A methionine lay at the heart of the site, its flexible, oily side chain exposed among leucines, with a glutamate to one side and an aspartate to the other. This mostly helical surface belonged to a GntR family transcriptional regulator from Thalassospira, and the sequence used may be just one domain of it.

Target: MSSSTVAETVYNEIRDDILYGELQPGVKLKLEALRERYSVGVNTLREVLNRLVASGFVFVEGQKGFRVVETSPSNFMELTAMRLLLERDGLAASIKHGDVEWEARVAAAHHKLAAVEKQMLNQDSRDLTVRWSQYDREFHQALISACGSNLHMRLHHEIFDQFRRYVVIELKTHGFRAQEIIDEHREICELSLARDLDGAIAKLTDHIETYRRRSQH

Starting design, a 67-residue minibinder: MDLEELRRRYDFLQKLRDSLQERMSQPRFAKADGSFREFARNMLQQIEEDQRHLKRLYEELKRAQRQ

The two are predicted to dock like this:
């Protein structure tokens, strides 16, 4: 396994542990403990931690080392606002300019998401939750993928990964909202492929804001 | 890529830039976590850099079309 592949694997493992709460918000990340936990050399670990800082999952506490970023209602509100800015504009551009290849990407991403959501009707596991959150991101990225801006896609990816942490917290606290979520994703997909701009934007907006409204509990 | 497409892409980013700047000017944003505020500023900087690049390409293509 190449060093870049090892770093990517460790990055994903640490990120997923933060997302699922195995590395709790606000916890100090001690290098020796992380080296042992992830079986990785110190140089690779520092590279990965710096990437996690750039992604907004970890921060540097002066000379005291690394710490997992706290969760907060105000940060969730800001992430929601940023997600709406990026997704509404990206979807509008994609509906107007997307071709059959865009349609295929949306349909394929929805198919994968729907399959894992069907499993989640009967099962509750970390593996399903993490896979669902990956396919959820892929679906929302597919929706906006014809916007014509690689920068827009990168910024969305970064915002969405931070947003995922709050979604996973909600799933662990309140459970999967089963049929409602499945219906929302299907309707967004159908309205988008029908090129119904107003309908797709309205449904997408309500879908994203439902997380914000639930978090006020 | 023609002049109309370059203008469309510039305007697409301008809409995002304006919305981000408005959000960042709100009192609530000043109270957001420091790492999030830095992230938002980096987003804005990258948008501005992309717009400068698109503007350069637009002016170059416009000049070429006059000839």
């Amino acid at each position: 396994m190449s060093s870049s592949t090892v770093a990517e694997t460790v990055y994903n493992e640490i990120r997923d542990d933060i997302l699922y709460g195995e590395l709790q918000p606000g916890v100090k990340l001690k290098l020796e403990a992380l080296r042992e936990r992830y079986s990785v050399g110190v140089n690779t670990l520092r590279e990965v931690l710096n990437r996690l800082v750039a992604s907004g999952f970890v921060f540097v506490e002066g000379q005291k080392g690394f710490r997992v970023v706290e969760t907060s209602p105000s940060n969730f509100m800001e992430l929601t606002a940023m997600r709406l800015l990026l997704e509404r504009d990206g979807l509008a551009a994609s509906i107007k300019h997307g071709d059959v290849e865009w349609e295929a990407r949306v349909a394929a991403a929805h198919h994968k998401l729907a399959a894992v959501e069907k499993q989640m009707l009967n099962q509750d596991s970390r593996d399903l939750t993490v896979r669902w959150s990956q396919y959820d991101r892929e679906f929302h990225q597919a929706l906006i993928s014809a916007c014509g801006s690689n920068l827009h896609m990168r910024l969305h990816h970064e915002i969405f990964d931070q947003f995922r942490r709050y979604v996973v917290i909600e799933l662990k606290t309140h459970g999967f909202r089963a049929q409602e979520i499945i219906d929302e994703h299907r309707e967004i997909c159908e309205l988008s492929l029908a090129r119904d701009l107003d309908g797709a934007i309205a449904k997408l907006t309500d879908h994203i804001e439902t997380y914000r409204r639930r978090s006020q509990h | 890529m023609d002049l109309e497409e370059l203008r469309r892409r510039y305007d697409f980013l301008q809409k995002l830039r304006d919305s981000l700047q408005e959000r960042m000017s709100q009192p609530r944003f000043a109270k957001a976590d420091g790492s999030f505020r830095e992230f938002a500023r980096n987003m804005l900087q990258q948008i501005e850099e992309d717009q400068r690049h698109l503007k350069r390409l637009y002016e170059e293509l416009k000049r070429a079309q006059r000839q």

All structures and binding outcomes here were computed, and none was measured in an assay.

The methionine was the target's Met82, and the acids were Glu78 and Asp89. The binder laid its first helix along the target from His97 to Glu78, and its third across Leu151, Leu155 and Ile159. Below, residues numbered up to 67 are the binder's, and higher numbers are the target's. Each step was built on and compared with the current lead, at first the starting design.

Step one changed Phe12 to Gln. The phenyl ring had rested against the target's Asp89, Cys147 and His152. In the model, the mutation seemed to hurt binding, and it was dropped. Gln12 stayed against Cys147 and hydrogen-bonded to its backbone, but left Asp89 and His152. That bond probably could not repay the loss of a broad, flat ring.

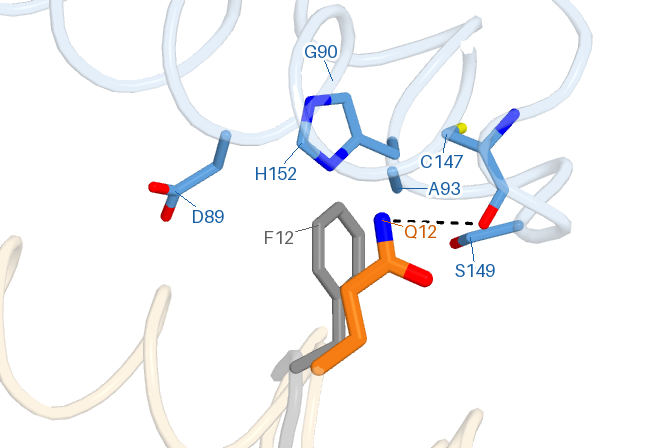
Phe12 to Gln beside the target's Asp89, Cys147 and His152, with the old side chain gray, the new one orange and target residues blue. Throughout, dashed lines are the polar contacts of just the one model drawn; the text counts only contacts that most of the models share.

Step two combined Phe12 to Asn, Phe39 to Gln and Ile47 to Val. Besides the same ring at 12, this replaced side chains lying on Glu158 and Ile159 (Phe39) and on Leu155 (Ile47). The predicted complex was weaker, so the lead stood. Asn12 found no lasting partner, Gln39 traded its packing for a hydrogen bond to Gln162, and Val47 shifted to Leu151. The binder's Lys15 also lost its salt bridge to Asp89. Each mutation removed hydrophobic surface, a plausible shared cause.

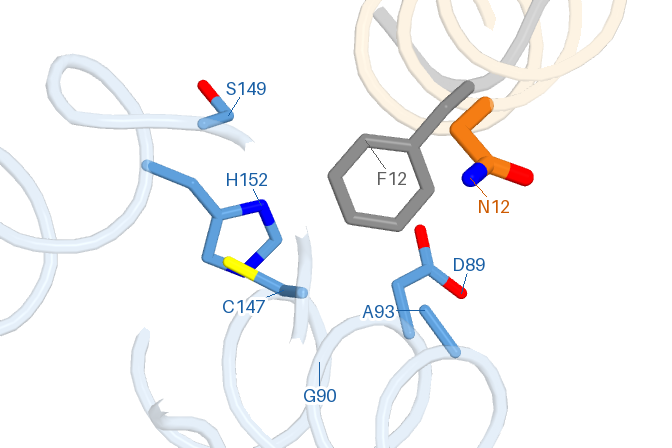
Phe12 to Asn, with the target's Asp89, Cys147 and His152.

Step three changed Arg23 to Tyr. The arginine had formed a salt bridge with Glu78 while leaning on Ala81 and Met82. The computed verdict was beneficial, and this became the current lead. Tyr23 gave up the salt bridge but stayed on Ala81 and Met82. Nearby, Phe12 reached Ala93, Leu16 reached His152 and Ala32 met Glu78, while the third helix lost some packing. A rigid ring may cover this nonpolar patch better than a mobile, charged chain.

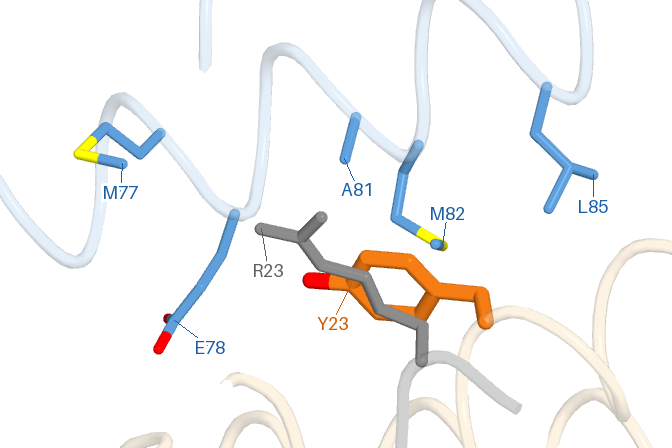
Arg23 to Tyr, with the target's Glu78, Ala81 and Met82.

Step four brought Arg9 to Lys, Phe12 to Gln and Tyr23 to Phe. Arg9 had grazed Gly148, Phe12 had sat among Asp89, Ala93, Cys147, Ser149 and His152, and Tyr23 had covered Ala81 and Met82. The set appeared to hurt predicted binding badly and was discarded. Lys9 hydrogen-bonded to the Gly148 backbone and Phe23 extended its packing to Leu85, but Gln12 only brushed Ala93 and Cys147. Having been unfavorable alone, Gln12 was the likeliest culprit, though the others may have contributed.

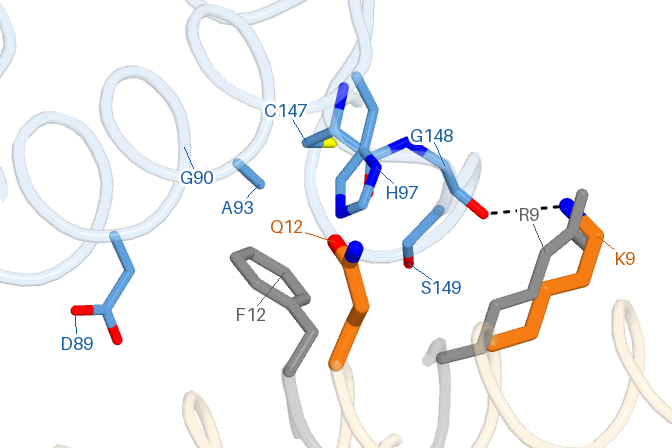
Phe12 to Gln and Arg9 to Lys, with the target's Asp89, Ala93, Cys147 and Gly148.

Step five made Arg8 to Leu, Leu20 to Ile and Tyr23 to Lys. The old residues had touched, respectively, His97, Met82 with Leu85, and Ala81 with Met82. The modelled complex was far weaker, and the lead was unchanged. The binder could not be placed reliably, leaving no contacts to interpret. Losing the ring and adding a β-branched residue beside Met82 might both have disturbed the fit.

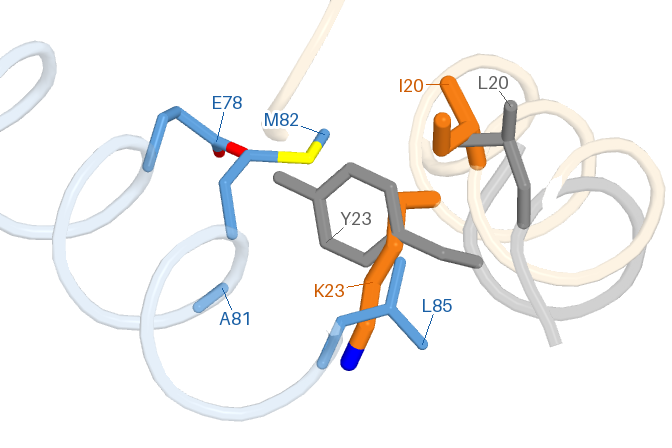
Tyr23 to Lys and Leu20 to Ile, with the target's Ala81, Met82 and Leu85.

Step six introduced Phe12 to His, Leu20 to Met and Asp33 to Glu. Phe12 had occupied its niche by Cys147 and His152, Leu20 had lain on Met82 and Leu85, and the backbone of Asp33, in a loop, had hydrogen-bonded to Glu78. The prediction was favorable, and all three entered the lead. His12 hydrogen-bonded to His152, Met20 kept the leucine's partners, and Glu33 bonded to Ser72. Glu78 gained a hydrogen bond from Tyr23 and a salt bridge from Arg28. Unlike glutamine or asparagine, histidine offers polarity within a flat ring, which may suit this partly polar niche, but no mutation could be credited individually.

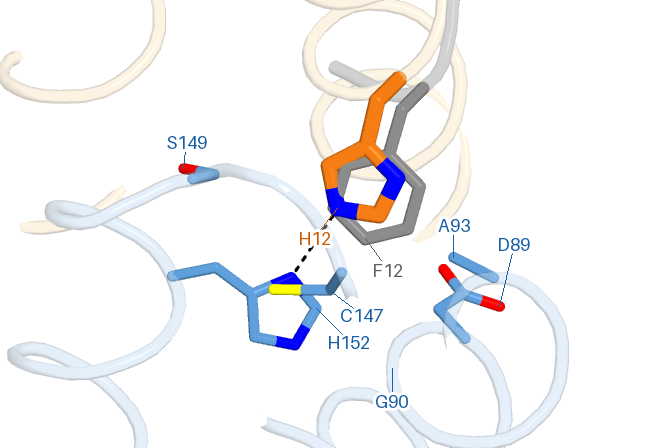
Phe12 to His, with the target's Asp89, Cys147 and His152.

Step seven paired Leu16 to Tyr with Arg28 to Ile. Leu16 had nestled against Leu86 and His152, and Arg28 had paired with Glu78. Modelled binding seemed to suffer greatly, and neither was kept. No dependable binding arrangement emerged. Tyrosine may have been too bulky for the leucine's space, and isoleucine could not form the salt bridge.

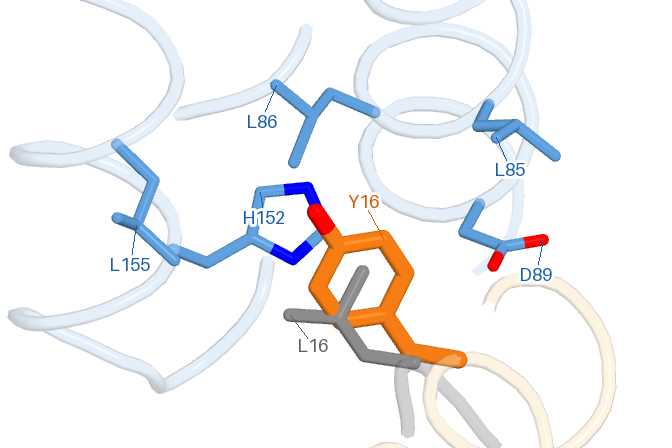
Leu16 to Tyr, with the target's Leu86 and His152.

Step eight changed Arg9 to Gln and Ser19 to His. Arg9 had only skimmed Gly148, while Ser19 had touched Leu85 and hydrogen-bonded to Asp89. The predicted complex was tighter, and this became the current lead. Gln9 settled onto Gly148, and His19 retained the serine's interactions while also packing against Asp89. The larger ring plausibly covered more surface while still satisfying the acid, though either mutation could have supplied the gain.

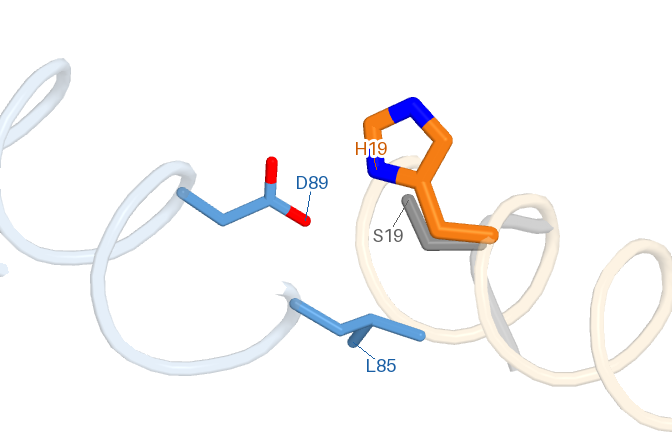
Ser19 to His, with the target's Leu85 and Asp89.

Step nine made Arg8 to Ile, Lys31 to Gly and Met43 to Phe. Arg8 had leaned on His97, Lys31 had no regular partner, and Met43 had spanned Met82, Leu155 and Ile159. The computed verdict was detrimental, and the set was dropped. Ile8 still met His97 and Gly31 stayed clear of the target, but Phe43 lost Ile159, and Tyr23 and Arg28 lost their polar links to Glu78. A stiff ring may fit less well than methionine here, or glycine may have loosened the second helix.

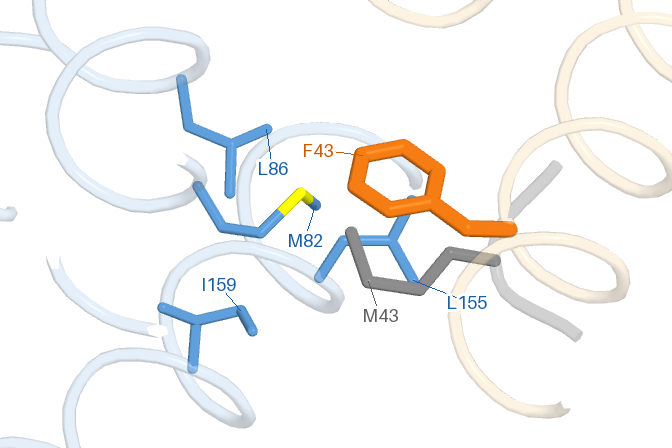
Met43 to Phe, with the target's Met82, Leu155 and Ile159.

Step ten combined Ser35 to Asp and Gln46 to Glu. Ser35 had made no lasting contact, and Gln46 had rested on Leu151. The pair seemed not to matter for predicted binding, so the lead stayed. Asp35 found no partner, while Glu46 kept Leu151 and formed a salt bridge with Arg154. Meanwhile Glu78 lost its links to Tyr23 and Arg28 and lay near the like-charged Glu33, so gains and losses may have cancelled.

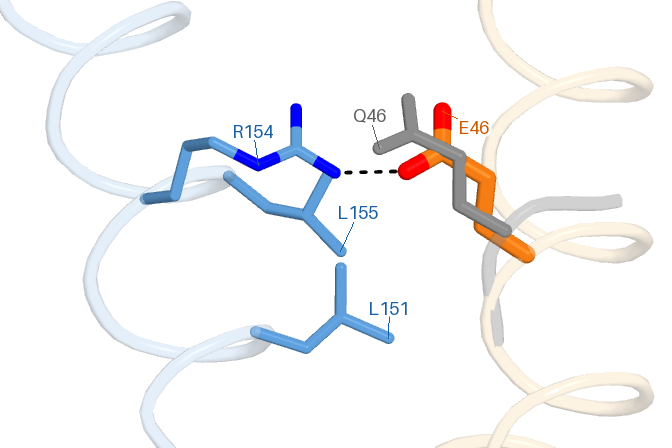
Gln46 to Glu, with the target's Leu151 and Arg154.

Step eleven changed Leu54, which had no steady hold on the target, to Ile. The modelled complex was essentially no different, and the mutation was not adopted. Ile54 also stayed off the target, as might be expected of a conservative swap outside the interface.

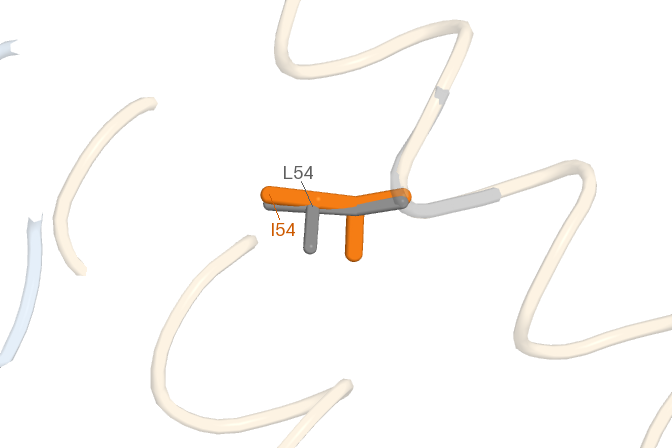
Leu54 to Ile, with no target residue near enough to draw.

Step twelve took Gln46 to Glu alone, at the position resting on Leu151. The computed verdict was inconsequential, and Gln46 remained. The Arg154 salt bridge formed again, while Arg28 parted from Glu78 and Met43 from Ile159. Those losses may have offset it, and an exposed ion pair often gains little because both charges must shed water.

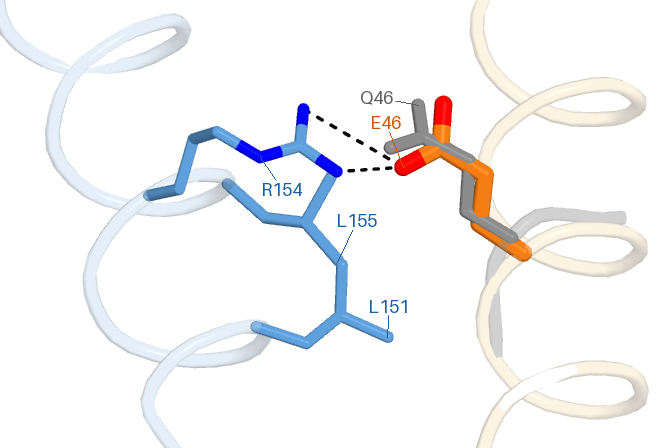
Gln46 to Glu on its own, with the target's Leu151, Arg154 and Leu155.

Step thirteen brought Gln9 to Arg, Phe36 to Leu and Ile47 to Leu. These had touched Gly148, Glu78, and Leu151 with Leu155, respectively. The set seemed very harmful to predicted binding and was discarded. The model gave no trustworthy placement of the binder. Earlier leads had tolerated Arg9, so suspicion fell mainly on the third-helix mutations.

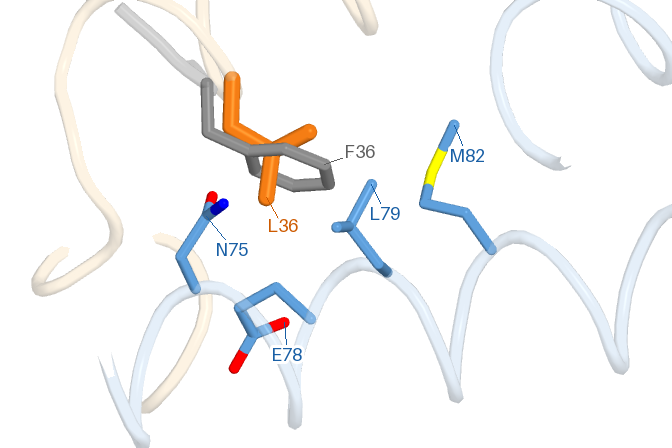
Phe36 to Leu, with the target's Glu78, Leu79 and Met82.

Step fourteen made Glu33 to Leu, Phe36 to Met and Ile47 to Leu. Glu33 had hydrogen-bonded to Ser72, Phe36 had lain on Glu78, and Ile47 had bridged Leu151 and Leu155. The predicted complex was much weaker, and the lead held. Leu33 swapped the hydrogen bond for contact with Asn75, Met36 touched Glu78 and Leu79, and Leu47 kept only Leu151. These modest shifts did not explain so large a drop. Both this step and the previous one removed Phe36 and Ile47, suggesting that the shape of at least one mattered.

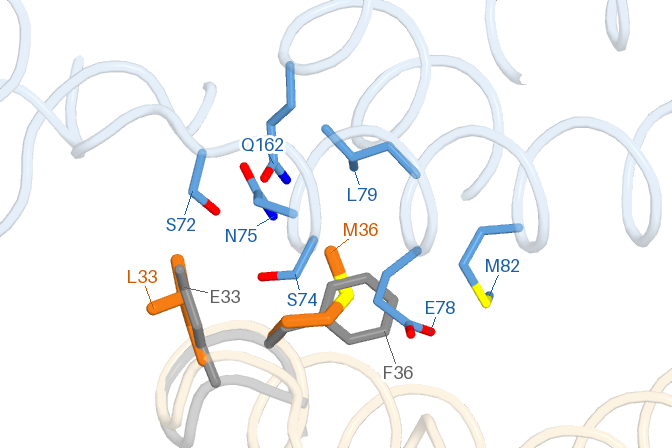
Phe36 to Met and Glu33 to Leu, with the target's Ser72, Asn75, Glu78 and Leu79.

Step fifteen changed Arg8, which lay against His97, to Asn. The computed effect was negligible, and Arg8 stayed. The shorter asparagine scarcely reached His97, implying that this peripheral contact contributed little.

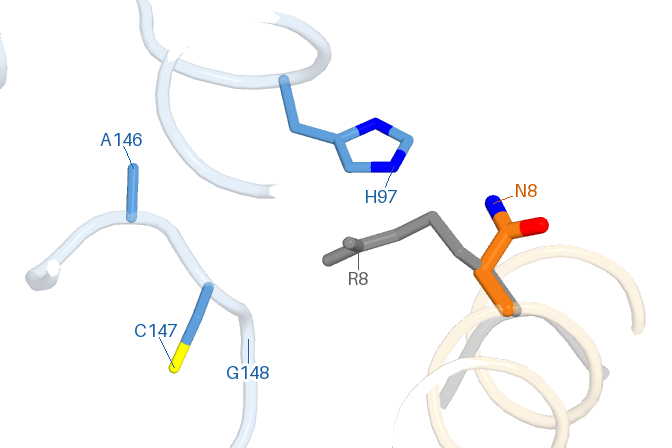
Arg8 to Asn, with the target's His97.

Step sixteen paired Leu16 to Met with Glu33 to Ala. Leu16 had packed against Leu86 and His152, and Glu33 had bonded to Ser72. The pair seemed to hurt modelled binding and was dropped. Met16 kept only His152, and Ala33 had no partner. Arg28, Met43 and Ile47 also lost contact with Glu78, Ile159 and Leu155, respectively. Leucine's compact branch may fit Leu86 better, though the missing Ser72 bond could equally have been responsible.

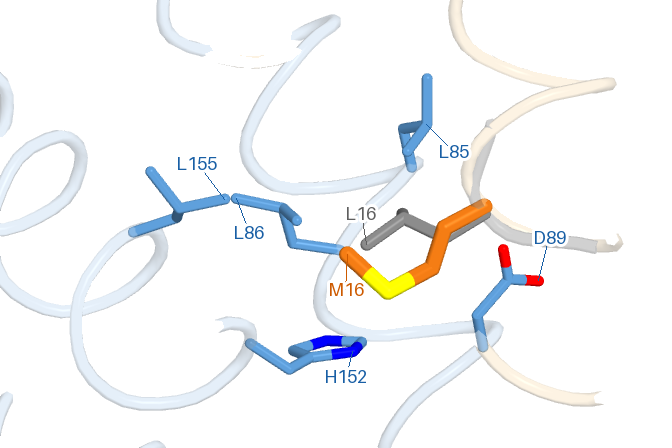
Leu16 to Met, with the target's Leu86 and His152.

Step seventeen combined Gln46 to Glu with Glu48 to Lys. Gln46 had sat on Leu151, and Glu48 had no lasting target contact. The predicted complex was about as tight as before, and neither mutation was kept. Glu46 again paired with Arg154 and Lys48 stayed unengaged, so these surface charges apparently mattered little.

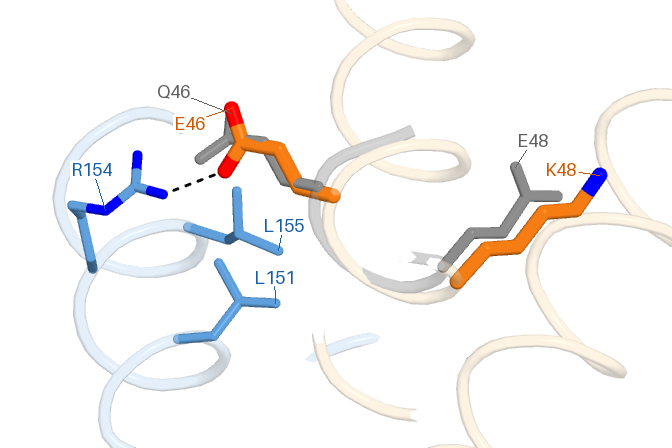
Gln46 to Glu and Glu48 to Lys, with the target's Leu151 and Arg154.

The best design overall was the lead from step eight, carrying Gln9, His12, His19, Met20, Tyr23 and Glu33. It was predicted to bind far better than the starting design, with a confidently modelled interface.

Final design: MDLEELRRQYDHLQKLRDHMQEYMSQPRFAKAEGSFREFARNMLQQIEEDQRHLKRLYEELKRAQRQ

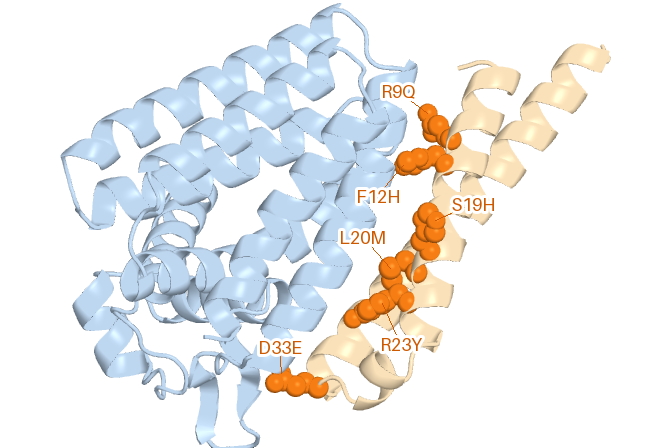
The whole final complex, with the target pale blue, the binder pale orange and side chains that differ from the start as orange spheres.

For this target, the predictions favored a hydrophobic center edged by rings that can hydrogen-bond. On the binder's first helix, that meant histidine at 12 by the target's His152, leucine at 16 against Leu86, histidine at 19 by Asp89, methionine or leucine at 20 on Met82 and Leu85, and tyrosine at 23 over Ala81 and Met82. Of the adopted mutations, only Tyr23 was shown to help by itself. The favored designs also kept Glu33 near Ser72, and Phe36, Phe39, Met43 and Ile47 along the surface from Glu78 to Leu151, Leu155 and Ile159, though the evidence for these came from combined mutations.

The predictions disfavored amide side chains at 12, along with combinations that replaced Leu16 or reshaped the third helix's hydrophobic residues. They gave no net reward for a salt bridge from 46 to Arg154, and were indifferent to Asn8 and Ile54. On the whole, they favored well-fitted packing over additional charge pairs.